# Antibody substitutions against a Mesorhizobium MarR family regulator

The target was a MarR family winged helix-turn-helix transcriptional regulator from an unclassified Mesorhizobium.

Target sequence: MPSLDENPLKKPPLIGALLRVPAMAIHRRLIRELKASGFDDLTPPHMAVIQYPGPDGMRPSALAERAAMSKQAMNQLLKTLEGMGYITRGGASGDAGGTVVSFTDRGRAAYQKMADILLDIEREWAEELGPKRFRELKALLGDLWDTPLVR

Starting Fv, numbered sequentially along each chain: VH: EVQLVESGGDLVKPGGSLKLSCAASGFIFRYYAMSWVRQTPDKRLEWVATITGVDEITYYPDTVKGRFTISRDNAKNTLYLQMSSLKSEDTAMYYCTREGGTILNPLYYFAYWGQGTSVTVSS VL: NIMMTQSPSSLAVSAGEKVTMNCKSSQSLLRNPFGDNDLAWYQQKPGQSPKLLIYWASSQASGVPDRFTGSGSGTDFTLTISSVQTEDLAVYYCHQFRRRSASTFGGGTKLEIK

In silico complex, binder last:
């Protein structure tokens, strides 16, 4: 193993760790600040699900796909979130049928708080890295976002 | 209920200027990208400009770049389109639109449309 | 630039009939291998502004009747109305939103009821 002639931990992390560690830090901060704002019943699985419904709502099958979980696991989480008063599951699709997941007033408030926390994080990271360098980082990630390489 | 109400459409001469406004309500304005889409007399739809929410990054097609400026006032929940050097091919109904996604889940389709405001460029 | 081509440009059918209209893009609109495509369909009834019907090629917007279905992937997309109603008289537009900076629409399909 050629990397053993130097301490392997001296080498820069691979891109996977460079992305994962900051993403985990964002996630821990969301949990902490949501709890401090009165959303202390939300757990990490709940927060992963809450990020995906848009203002028009989303079907449970679409949520399961976006969250990379089985339909059964997603239905259990949605049942819990509904019981906690964050979402409703109704026939908002008119005569099309099919259940649509939408936010309650409490769900919208949690979503709004998450958005505010994330904006605060971006401002802080821009301060730490420099605004120009942070914009460049976001631009590079946005370029990947639009490719099939990350799909 | 999301509502978008455009105003400021008028008859103007070629080379003239006009400023369109769009009053938004029923959602947290700064969280959404907003766009202008126009419909020409032949009923074709053409995207004109987009501005992102908080960071206010702007996008234009080549057909209007340098002549049109999209802007927003997040305190007043108002979107603007400043048009200058107007040409006869800018004659259209101008629609204010809101994207389907937010800063947490950006989706670039146009989920809500206003009623439109009519712009006619003619001598 | 991604060109969007709709066909037919117009058609007329009797109420209750099945209608199919097509949209073709010059480049793939597939965003991920799980089937998300950056394509939307809009309905514009006479005298009204456009209204979102379908996003991600096949997902119905809120309040859209189930007779409207979107299908297709990649470069070829279809809007189907399973049993046309008289209120479905409209022009239907497809729209690609692959990138925020290069959004384009098809030329429209006008649906008339005999």
């Amino acid at each position: 193993m050629p990397s053993l002639d130097e301490n392997p931990l001296k080498k820069p992390p691979l891109i996977g760790a460079l992305l994962r560690v900051p993403a985990m830090a964002i996630h821990r901060r969301l949990i902490r600040e949501l709890k401090a704002s009165g959303f202390d019943d939300l757990t990490p699985p709940h927060m992963a699900v809450i990020q995906y419904p848009g203002p028009d709502g989303m079907r449970p099958s679409a949520l399961a796909e976006r969250a990379a979980m089985s339909k059964q696991a997603m239905n259990q989480l949605l049942k819990t979130l509904e019981g906690m008063g964050y979402i409703t599951r109704g026939g908002a699709s008119g005569d099309a049928g099919g259940t649509v997941v939408s936010f309650t007033d409490r769900g919208r408030a949690a979503y709004q708080k998450m958005a505010d926390i994330l904006l605060d994080i971006e401002r802080e990271w821009a301060e730490e890295l420099g605004p120009k360098r942070f914009r460049e980082l976001k631009a590079l990630l946005g370029d990947l976002w639009d490719t099939p390489l990350v799909r | 209920e999301v509502q978008l109400v455009e105003s400021g459409g008028d008859l103007v001469k070629p080379g003239g200027s006009l400023k369109l406004s769009c009053a938004a309500s029923g959602f947290i304005f700064r969280y959404y990208a907003m766009s202008w889409v126009r419909q020409t007399p032949d009923k074709r739809l053409e995207w004109v400009a987009t501005i992102t929410g908080v960071d206010e990054i702007t996008y234009y097609p080549d057909t209007v770049k340098g002549r049109f400026t999209i802007s927003r006032d997040n305190a007043k929940n108002t979107l603007y389109l400043q048009m200058s050097s107007l040409k006869s091919e800018d004659t259209a109904m101008y629609y204010c639109t809101r994207e389907g996604g937010t800063i947490l889940n950006p989706l670039y389709y146009f989920a809500y449309w206003g009623q439109g405001t009519s712009v006619t460029v003619s001598s | 630039n991604i060109m969007m081509t709709q066909s037919p440009s117009s058609l007329a059918v009797s109420a209750g009939e099945k209608v199919t209209m097509n949209c073709k893009s010059s480049q793939s609109l597939l965003r991920n291998p799980f089937g998300d495509n950056d394509l939307a369909w809009y309905q514009q009834k006479p005298g009204q502004s456009p209204k979102l019907l379908i996003y991600w090629a096949s997902s119905q917007a809120s309040g859209v009747p189930d007779r409207f279905t979107g299908s297709g992937s990649g470069t070829d997309f279809t809007l189907t109305i399973s049993s046309v109603q008289t209120e479905d008289l409209a022009v239907y537009y497809c729209h690609q939103f692959r990138r925020r900076s290069a959004s384009t629409f098809g030329g429209g399909t006008k649906l008339e009821i005999k």

All structures and binding outcomes here were computed predictions, and none was measured.

## Mutant 1

The substitutions were Y to V at heavy-chain position 32 (CDR-H1), plus N to Y at 32 and P to A at 33 in light-chain CDR-L1. The tyrosine had rested on target P55, the other two on target R151.

This mutant was expected to be a stronger binder and became the parent sequence. The valine only grazed P55, but light-chain Y32 covered target T147, P148 and R151, and A33 met target W145. Broader coverage of the target's C-terminal tail probably helped.

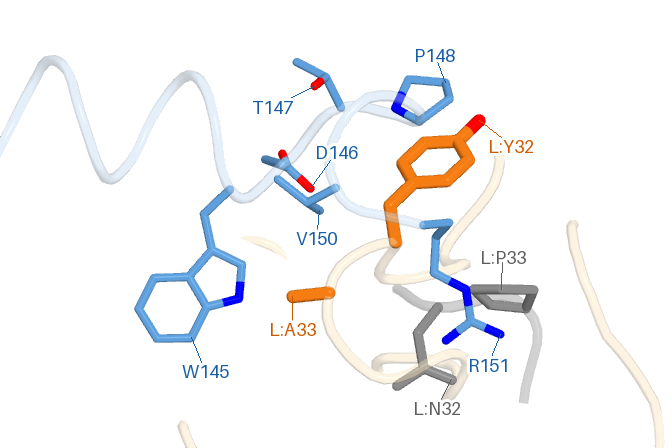
Light-chain N32Y and P33A near target W145, P148 and R151, with old side chains gray, new ones orange and target residues blue. Only one of the repeated predictions is pictured each time, with dashes for its possible hydrogen bonds; the text follows the consensus of the predictions, so the two can differ.

## Mutant 2

Heavy-chain position 103 (CDR-H3) went from I to H, and light-chain 32 from Y to T. The isoleucine had contacted target L119, and the tyrosine the tail.

The pair was predicted to be severely damaging and was discarded. H103 hardly reached L119, and T32 held only a backbone hydrogen bond to target R151. Lost nonpolar contact at either site could have been responsible.

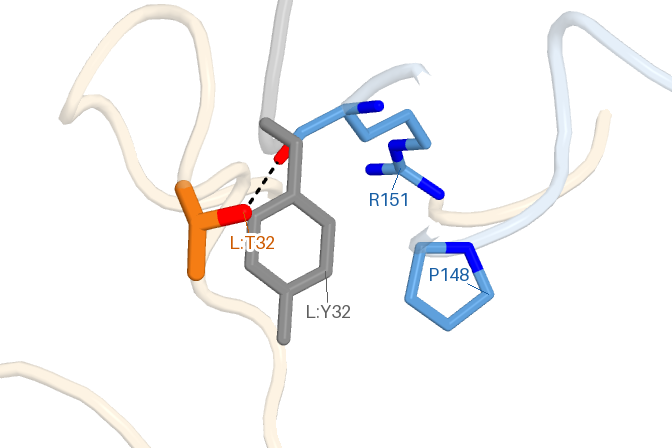
Light-chain Y32T near target P148 and R151, with the old binder laid onto the new pose.

## Mutant 3

The changes were Y to L at heavy-chain position 31 (CDR-H1) and D to T at light-chain 36 (CDR-L1). Y31 had touched target A115 and L119 and hydrogen-bonded to Q112 and D116. D36 had skimmed target E65 and R66.

Predicted to be advantageous, both were carried forward. L31 settled against target Y111 and A115, and T36 against E65. Leucine may have suited that nonpolar helix face, while threonine removed a negative charge beside a glutamate.

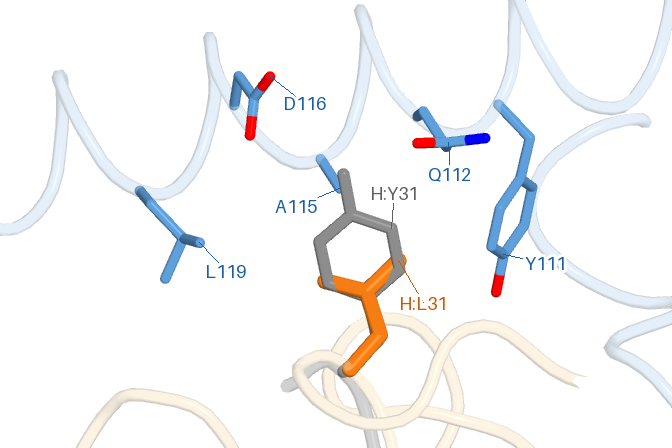
Heavy-chain Y31L beside target Y111, Q112, A115 and D116.

## Mutant 4

This mutant combined G to R at heavy-chain position 100 and Y to V at 112 (both CDR-H3) with F to Y at light-chain 34 (CDR-L1). G100 had brushed target D56, Y112 had leaned on it, and F34 had contacted target R66 and W145.

It was expected to be a weaker binder, so the parent sequence stayed. R100 formed a salt bridge with D56, V112 largely withdrew, and Y34 kept both partners. The contacts gave no clear explanation, though replacing glycine may have strained the loop.

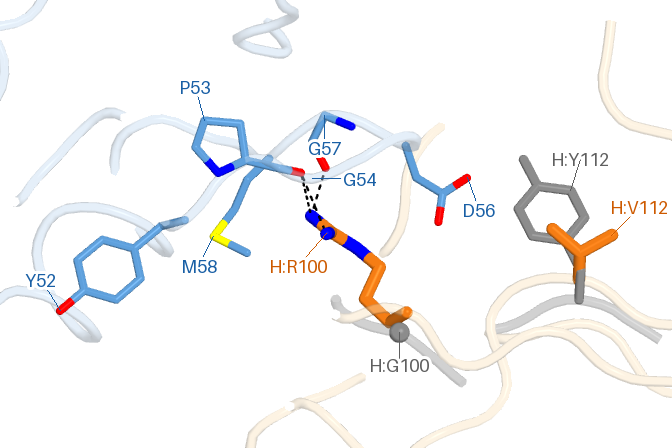
Heavy-chain G100R and Y112V around target P53, D56 and G57.

## Mutant 5

Heavy-chain position 104 (CDR-H3) changed from L to V, light-chain 32 from Y to R, and light-chain 98 (CDR-L3) from R to E. L104 had nestled among target Y111, A115 and L118, Y32 had covered the tail, and R98 had paired with target D146.

The set was predicted to be damaging and was dropped. V104 lost Y111, R32 covered less of the tail, and E98 lost the salt bridge. A shorter hydrophobic side chain and a charge reversal near an aspartate were both plausible causes.

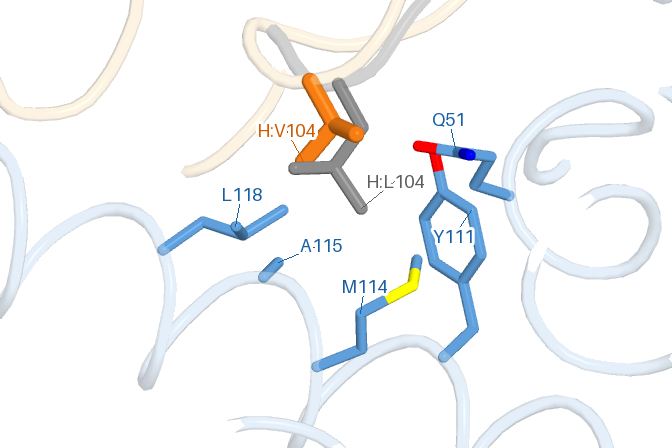
Heavy-chain L104V among target Y111, A115 and L118.

## Mutant 6

The heavy chain received L to H at position 104 and Y to F at 112, and the light chain Y to V at 32. The old residues had touched the target's Y111/A115/L118 patch, D56 and tail, respectively.

A weaker binder was expected, and nothing was kept. H104 traded the patch for a hydrogen bond to target Q51, F112 lost contact, and V32 scarcely met target R151. One polar bond probably could not replace so much packing.

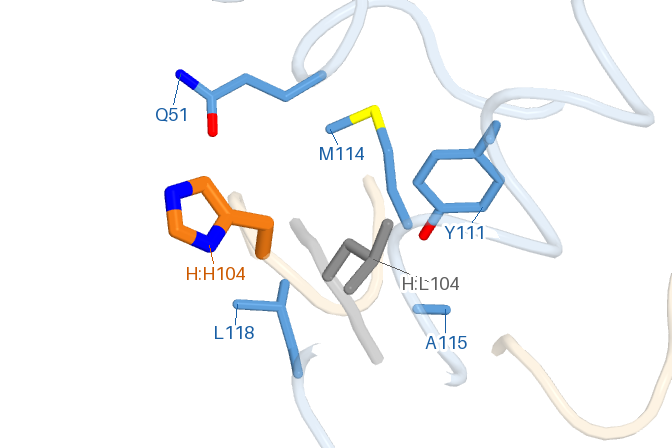
Heavy-chain L104H near target Q51, Y111 and L118.

## Mutant 7

All three substitutions were in the heavy chain: R to Y at position 30 (CDR-H1), A to L at 111 (CDR-H3) and Y to E at 112. R30 had formed a salt bridge with target D116, while A111 had grazed target D56 and Y112 had rested on it.

They were predicted to be tolerated, without a gain, and the parent sequence stood. Y30 hydrogen-bonded to target Q112 and D116, perhaps replacing the salt bridge. Neither L111 nor E112 held the target, suggesting those D56 contacts were dispensable.

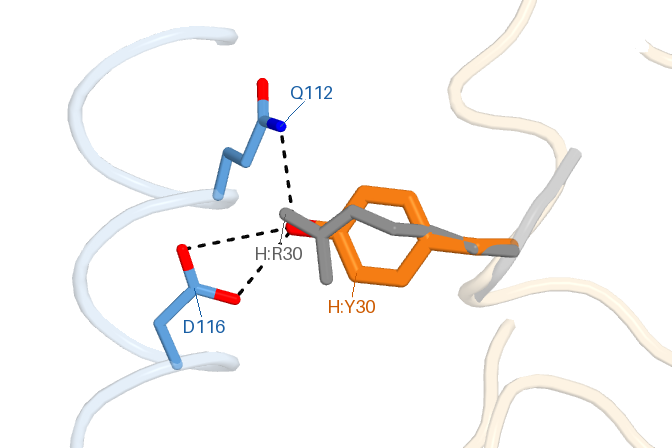
Heavy-chain R30Y beside target Q112 and D116.

## Mutant 8

V to L at heavy-chain position 54 (CDR-H2) and R to F at 98 (CDR-H3) accompanied Y to N at light-chain 32. V54 had touched target L119, R98 had paired with target D56, and Y32 had spanned target D146 to R151.

This mutant was expected to be a much weaker binder and was set aside. L54 still met L119, F98 made no lasting contact, and N32 touched only R151. The shrunken tail contact was a likely contributor, although no substitution was isolated.

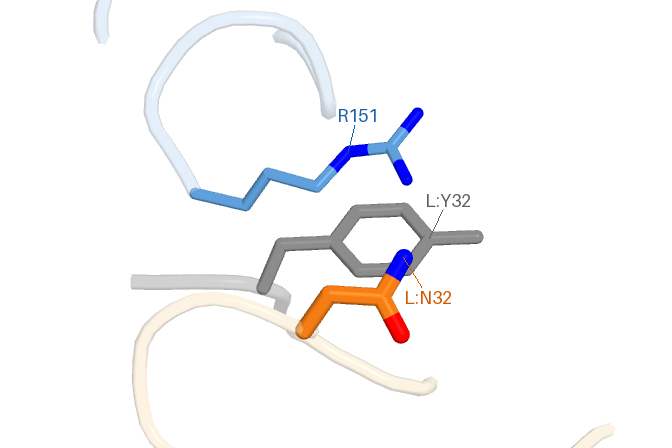
Light-chain Y32N near target R151, with the old binder laid onto the new pose.

## Mutant 9

The substitutions were T to V at heavy-chain position 102 and L to V at 107 (both CDR-H3), with Q to F at light-chain 60 (CDR-L2). T102 had hydrogen-bonded to target Y111, L107 had skimmed target M58 and R66, and Q60 had hydrogen-bonded to target R59.

The combination was predicted to be damaging and was not retained. V102 only brushed Y111, V107 lost contact, and F60 lay against R59 without bonding. Removing two polar side chains from their partners may have been the cost.

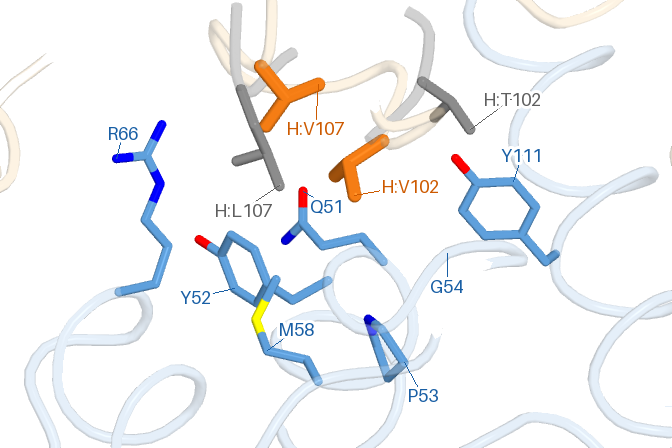
Heavy-chain T102V and L107V near target M58, R66 and Y111.

## Mutant 10

In the heavy chain, position 103 went from I to N and 107 from L to W. Both had made only light contact, I103 with target L119 and L107 with target M58 and R66.

The parent sequence remained, as this was expected to be a weaker binder. N103 left the target, and W107 pressed on target Y52 and R66. Heavy-chain N105 and P106 lost their hydrogen bonds to R66, so the bulky indole may have disturbed the loop.

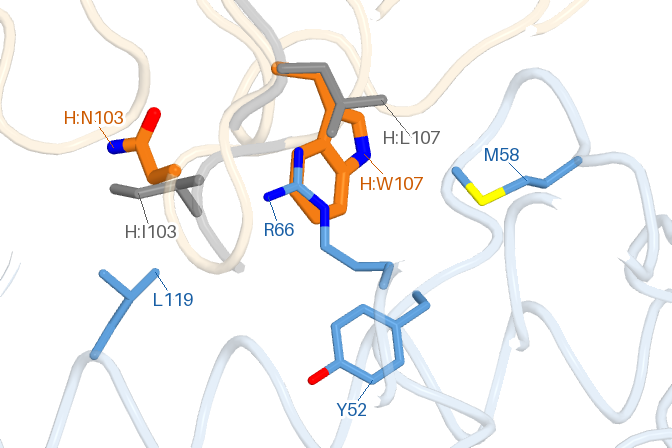
Heavy-chain L107W and I103N with target Y52, R66 and L119.

## Mutant 11

Heavy-chain position 32 changed from V to I and 107 from L to Q, and light-chain 32 from Y to N. The valine had grazed target P55, the leucine target M58 and R66, and the tyrosine had covered the tail.

These were predicted to be damaging and were left behind. Yet I32 met P55 more fully, Q107 still brushed R66, and N32 hydrogen-bonded to target D146 and R151. The contacts explained little, though asparagine offered less surface than an aromatic ring.

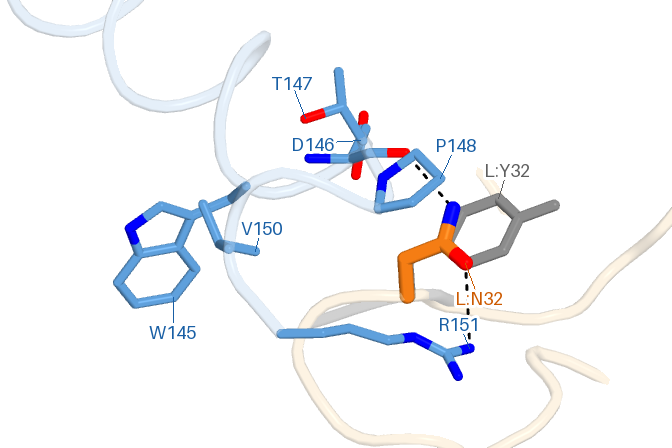
Light-chain Y32N along target D146, T147, P148 and R151.

## Mutant 12

Two glycines were replaced: G to F at heavy-chain position 101 (CDR-H3) and G to V at light-chain 35 (CDR-L1). The first had skimmed target P55 and D56, the second target E65.

The mutant was expected to be a weaker binder and was not adopted. F101 made only glancing contacts, V35 reached target R151, and heavy-chain N105 and P106 each lost a hydrogen bond. The loops may have needed glycine's backbone freedom.

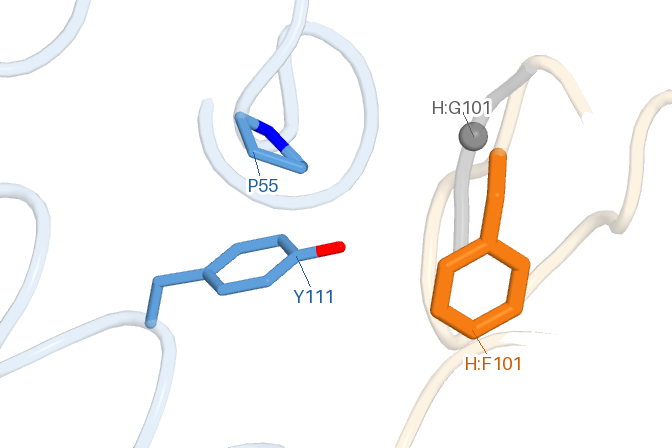
Heavy-chain G101F near target P55 and Y111.

## Mutant 13

This mutant had L to F at heavy-chain position 107 and F to K at light-chain 34. L107 had lightly touched target M58 and R66, and F34 had sat against R66 and target W145.

The prediction was that the pair would be damaging, leaving the parent sequence unchanged. F107 made fuller contact with M58 and R66, but K34 lost W145 and put a positive charge beside R66. Repulsion was a likely contributor.

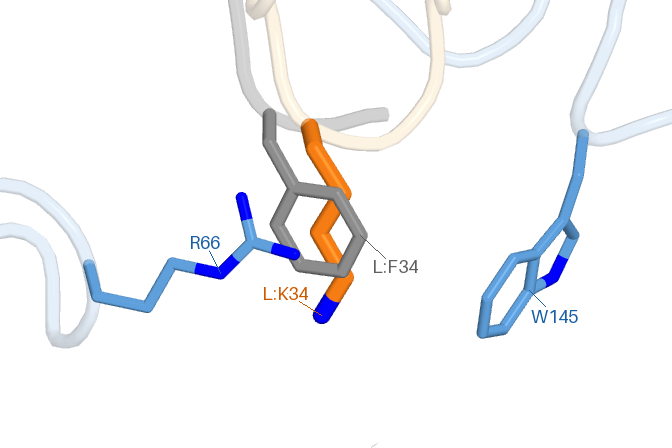
Light-chain F34K beside target R66 and W145.

## Mutant 14

Heavy-chain position 107 went from L to D, light-chain 34 from F to H, and light-chain 97 (CDR-L3) from F to Y. L107 had grazed target M58 and R66, F34 had contacted R66 and target W145, and F97 had no consistent target partner.

Expected to be a stronger binder, this became the parent sequence. D107 formed a salt bridge with R66, H34 stayed against that arginine, and Y97 remained out of contact. Charge pairing was the likeliest reason, since V, W, Q and F at 107 had all appeared in mutants predicted to be weaker.

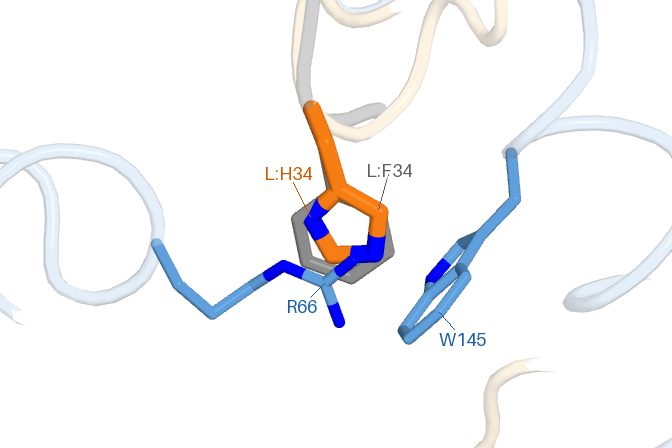
Light-chain F34H beside target R66 and W145.

## Mutant 15

The changes were R to Y at heavy-chain position 30, I to V at heavy-chain 103, and S to A at light-chain 59 (CDR-L2). R30 had paired with target D116, I103 had touched target L119, and S59 had brushed target A62.

All three together were predicted to be tolerated, but were not carried forward. Y30 again hydrogen-bonded to target Q112 and D116, V103 kept L119, and A59 lost a marginal contact. Unlike histidine or asparagine, valine apparently preserved the nonpolar fit at 103.

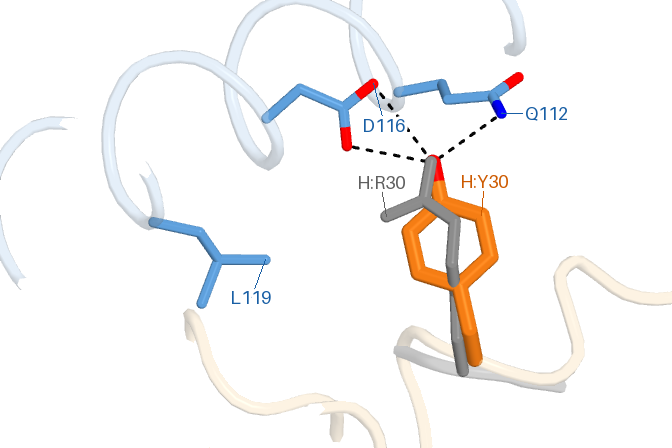
Heavy-chain R30Y with target Q112, D116 and L119.

## Mutant 16

R to L at heavy-chain position 98 was combined with Y to W at light-chain 32 and A to T at light-chain 61 (CDR-L2). R98 had contacted target P55 and D56, Y32 the tail, and A61, faintly, target R59.

Predicted binding was about unchanged, and the parent sequence was kept. W32 covered the same tail residues, and the T61 backbone hydrogen-bonded to R59. L98 lost the D56 salt bridge, and heavy-chain T102 switched its hydrogen bond from target Y111 to Q51, so neither original bond seemed essential.

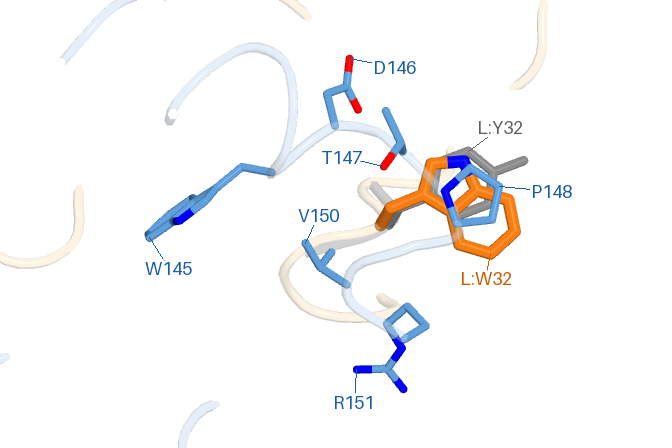
Light-chain Y32W along target D146, T147, P148 and R151.

## The best design and what the predictions favored

Mutant 14 was best overall, with a confidently modelled interface, and was expected to be a much stronger binder than the start. It carried heavy-chain Y31L, Y32V and L107D, and light-chain N32Y, P33A, F34H, D36T and F97Y.

Final sequence: VH: EVQLVESGGDLVKPGGSLKLSCAASGFIFRLVAMSWVRQTPDKRLEWVATITGVDEITYYPDTVKGRFTISRDNAKNTLYLQMSSLKSEDTAMYYCTREGGTILNPDYYFAYWGQGTSVTVSS VL: NIMMTQSPSSLAVSAGEKVTMNCKSSQSLLRYAHGTNDLAWYQQKPGQSPKLLIYWASSQASGVPDRFTGSGSGTDFTLTISSVQTEDLAVYYCHQYRRRSASTFGGGTKLEIK

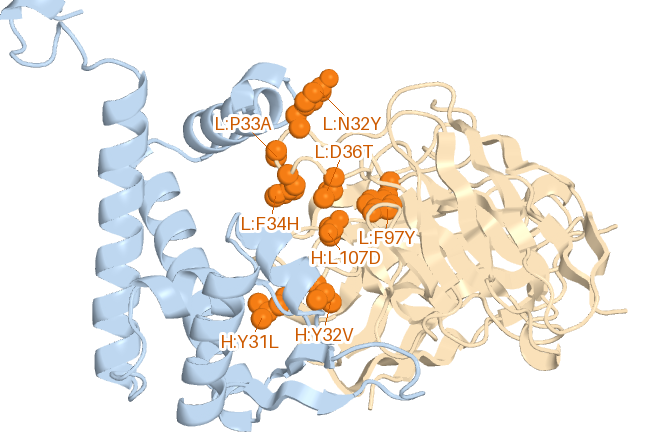
The whole final complex, with the target pale blue, the binder pale orange and side chains differing from the start as orange spheres.

Because substitutions always came in groups, the preferences at individual positions were inferences. On the target helix running from Y111 to L119, the predictions favored aliphatic side chains: leucine at heavy-chain 31 and 104, and isoleucine or valine at 103. Target D116 accepted arginine or tyrosine at heavy-chain 30.

Around target R66, they favored aspartate at heavy-chain 107, with heavy-chain N105 hydrogen-bonding and light-chain H34 alongside. Neutral threonine at light-chain 36 suited target E65. The tail favored a large aromatic at light-chain 32, alanine at light-chain 33 against target W145, and light-chain arginines 31, 98 and 99 around target D146.

The predictions argued against like charges near target R66 or D146, nonaromatic residues at light-chain 32, polar ones at heavy-chain 103 or 104, and replacing the glycines at heavy-chain 100 and 101 or light-chain 35.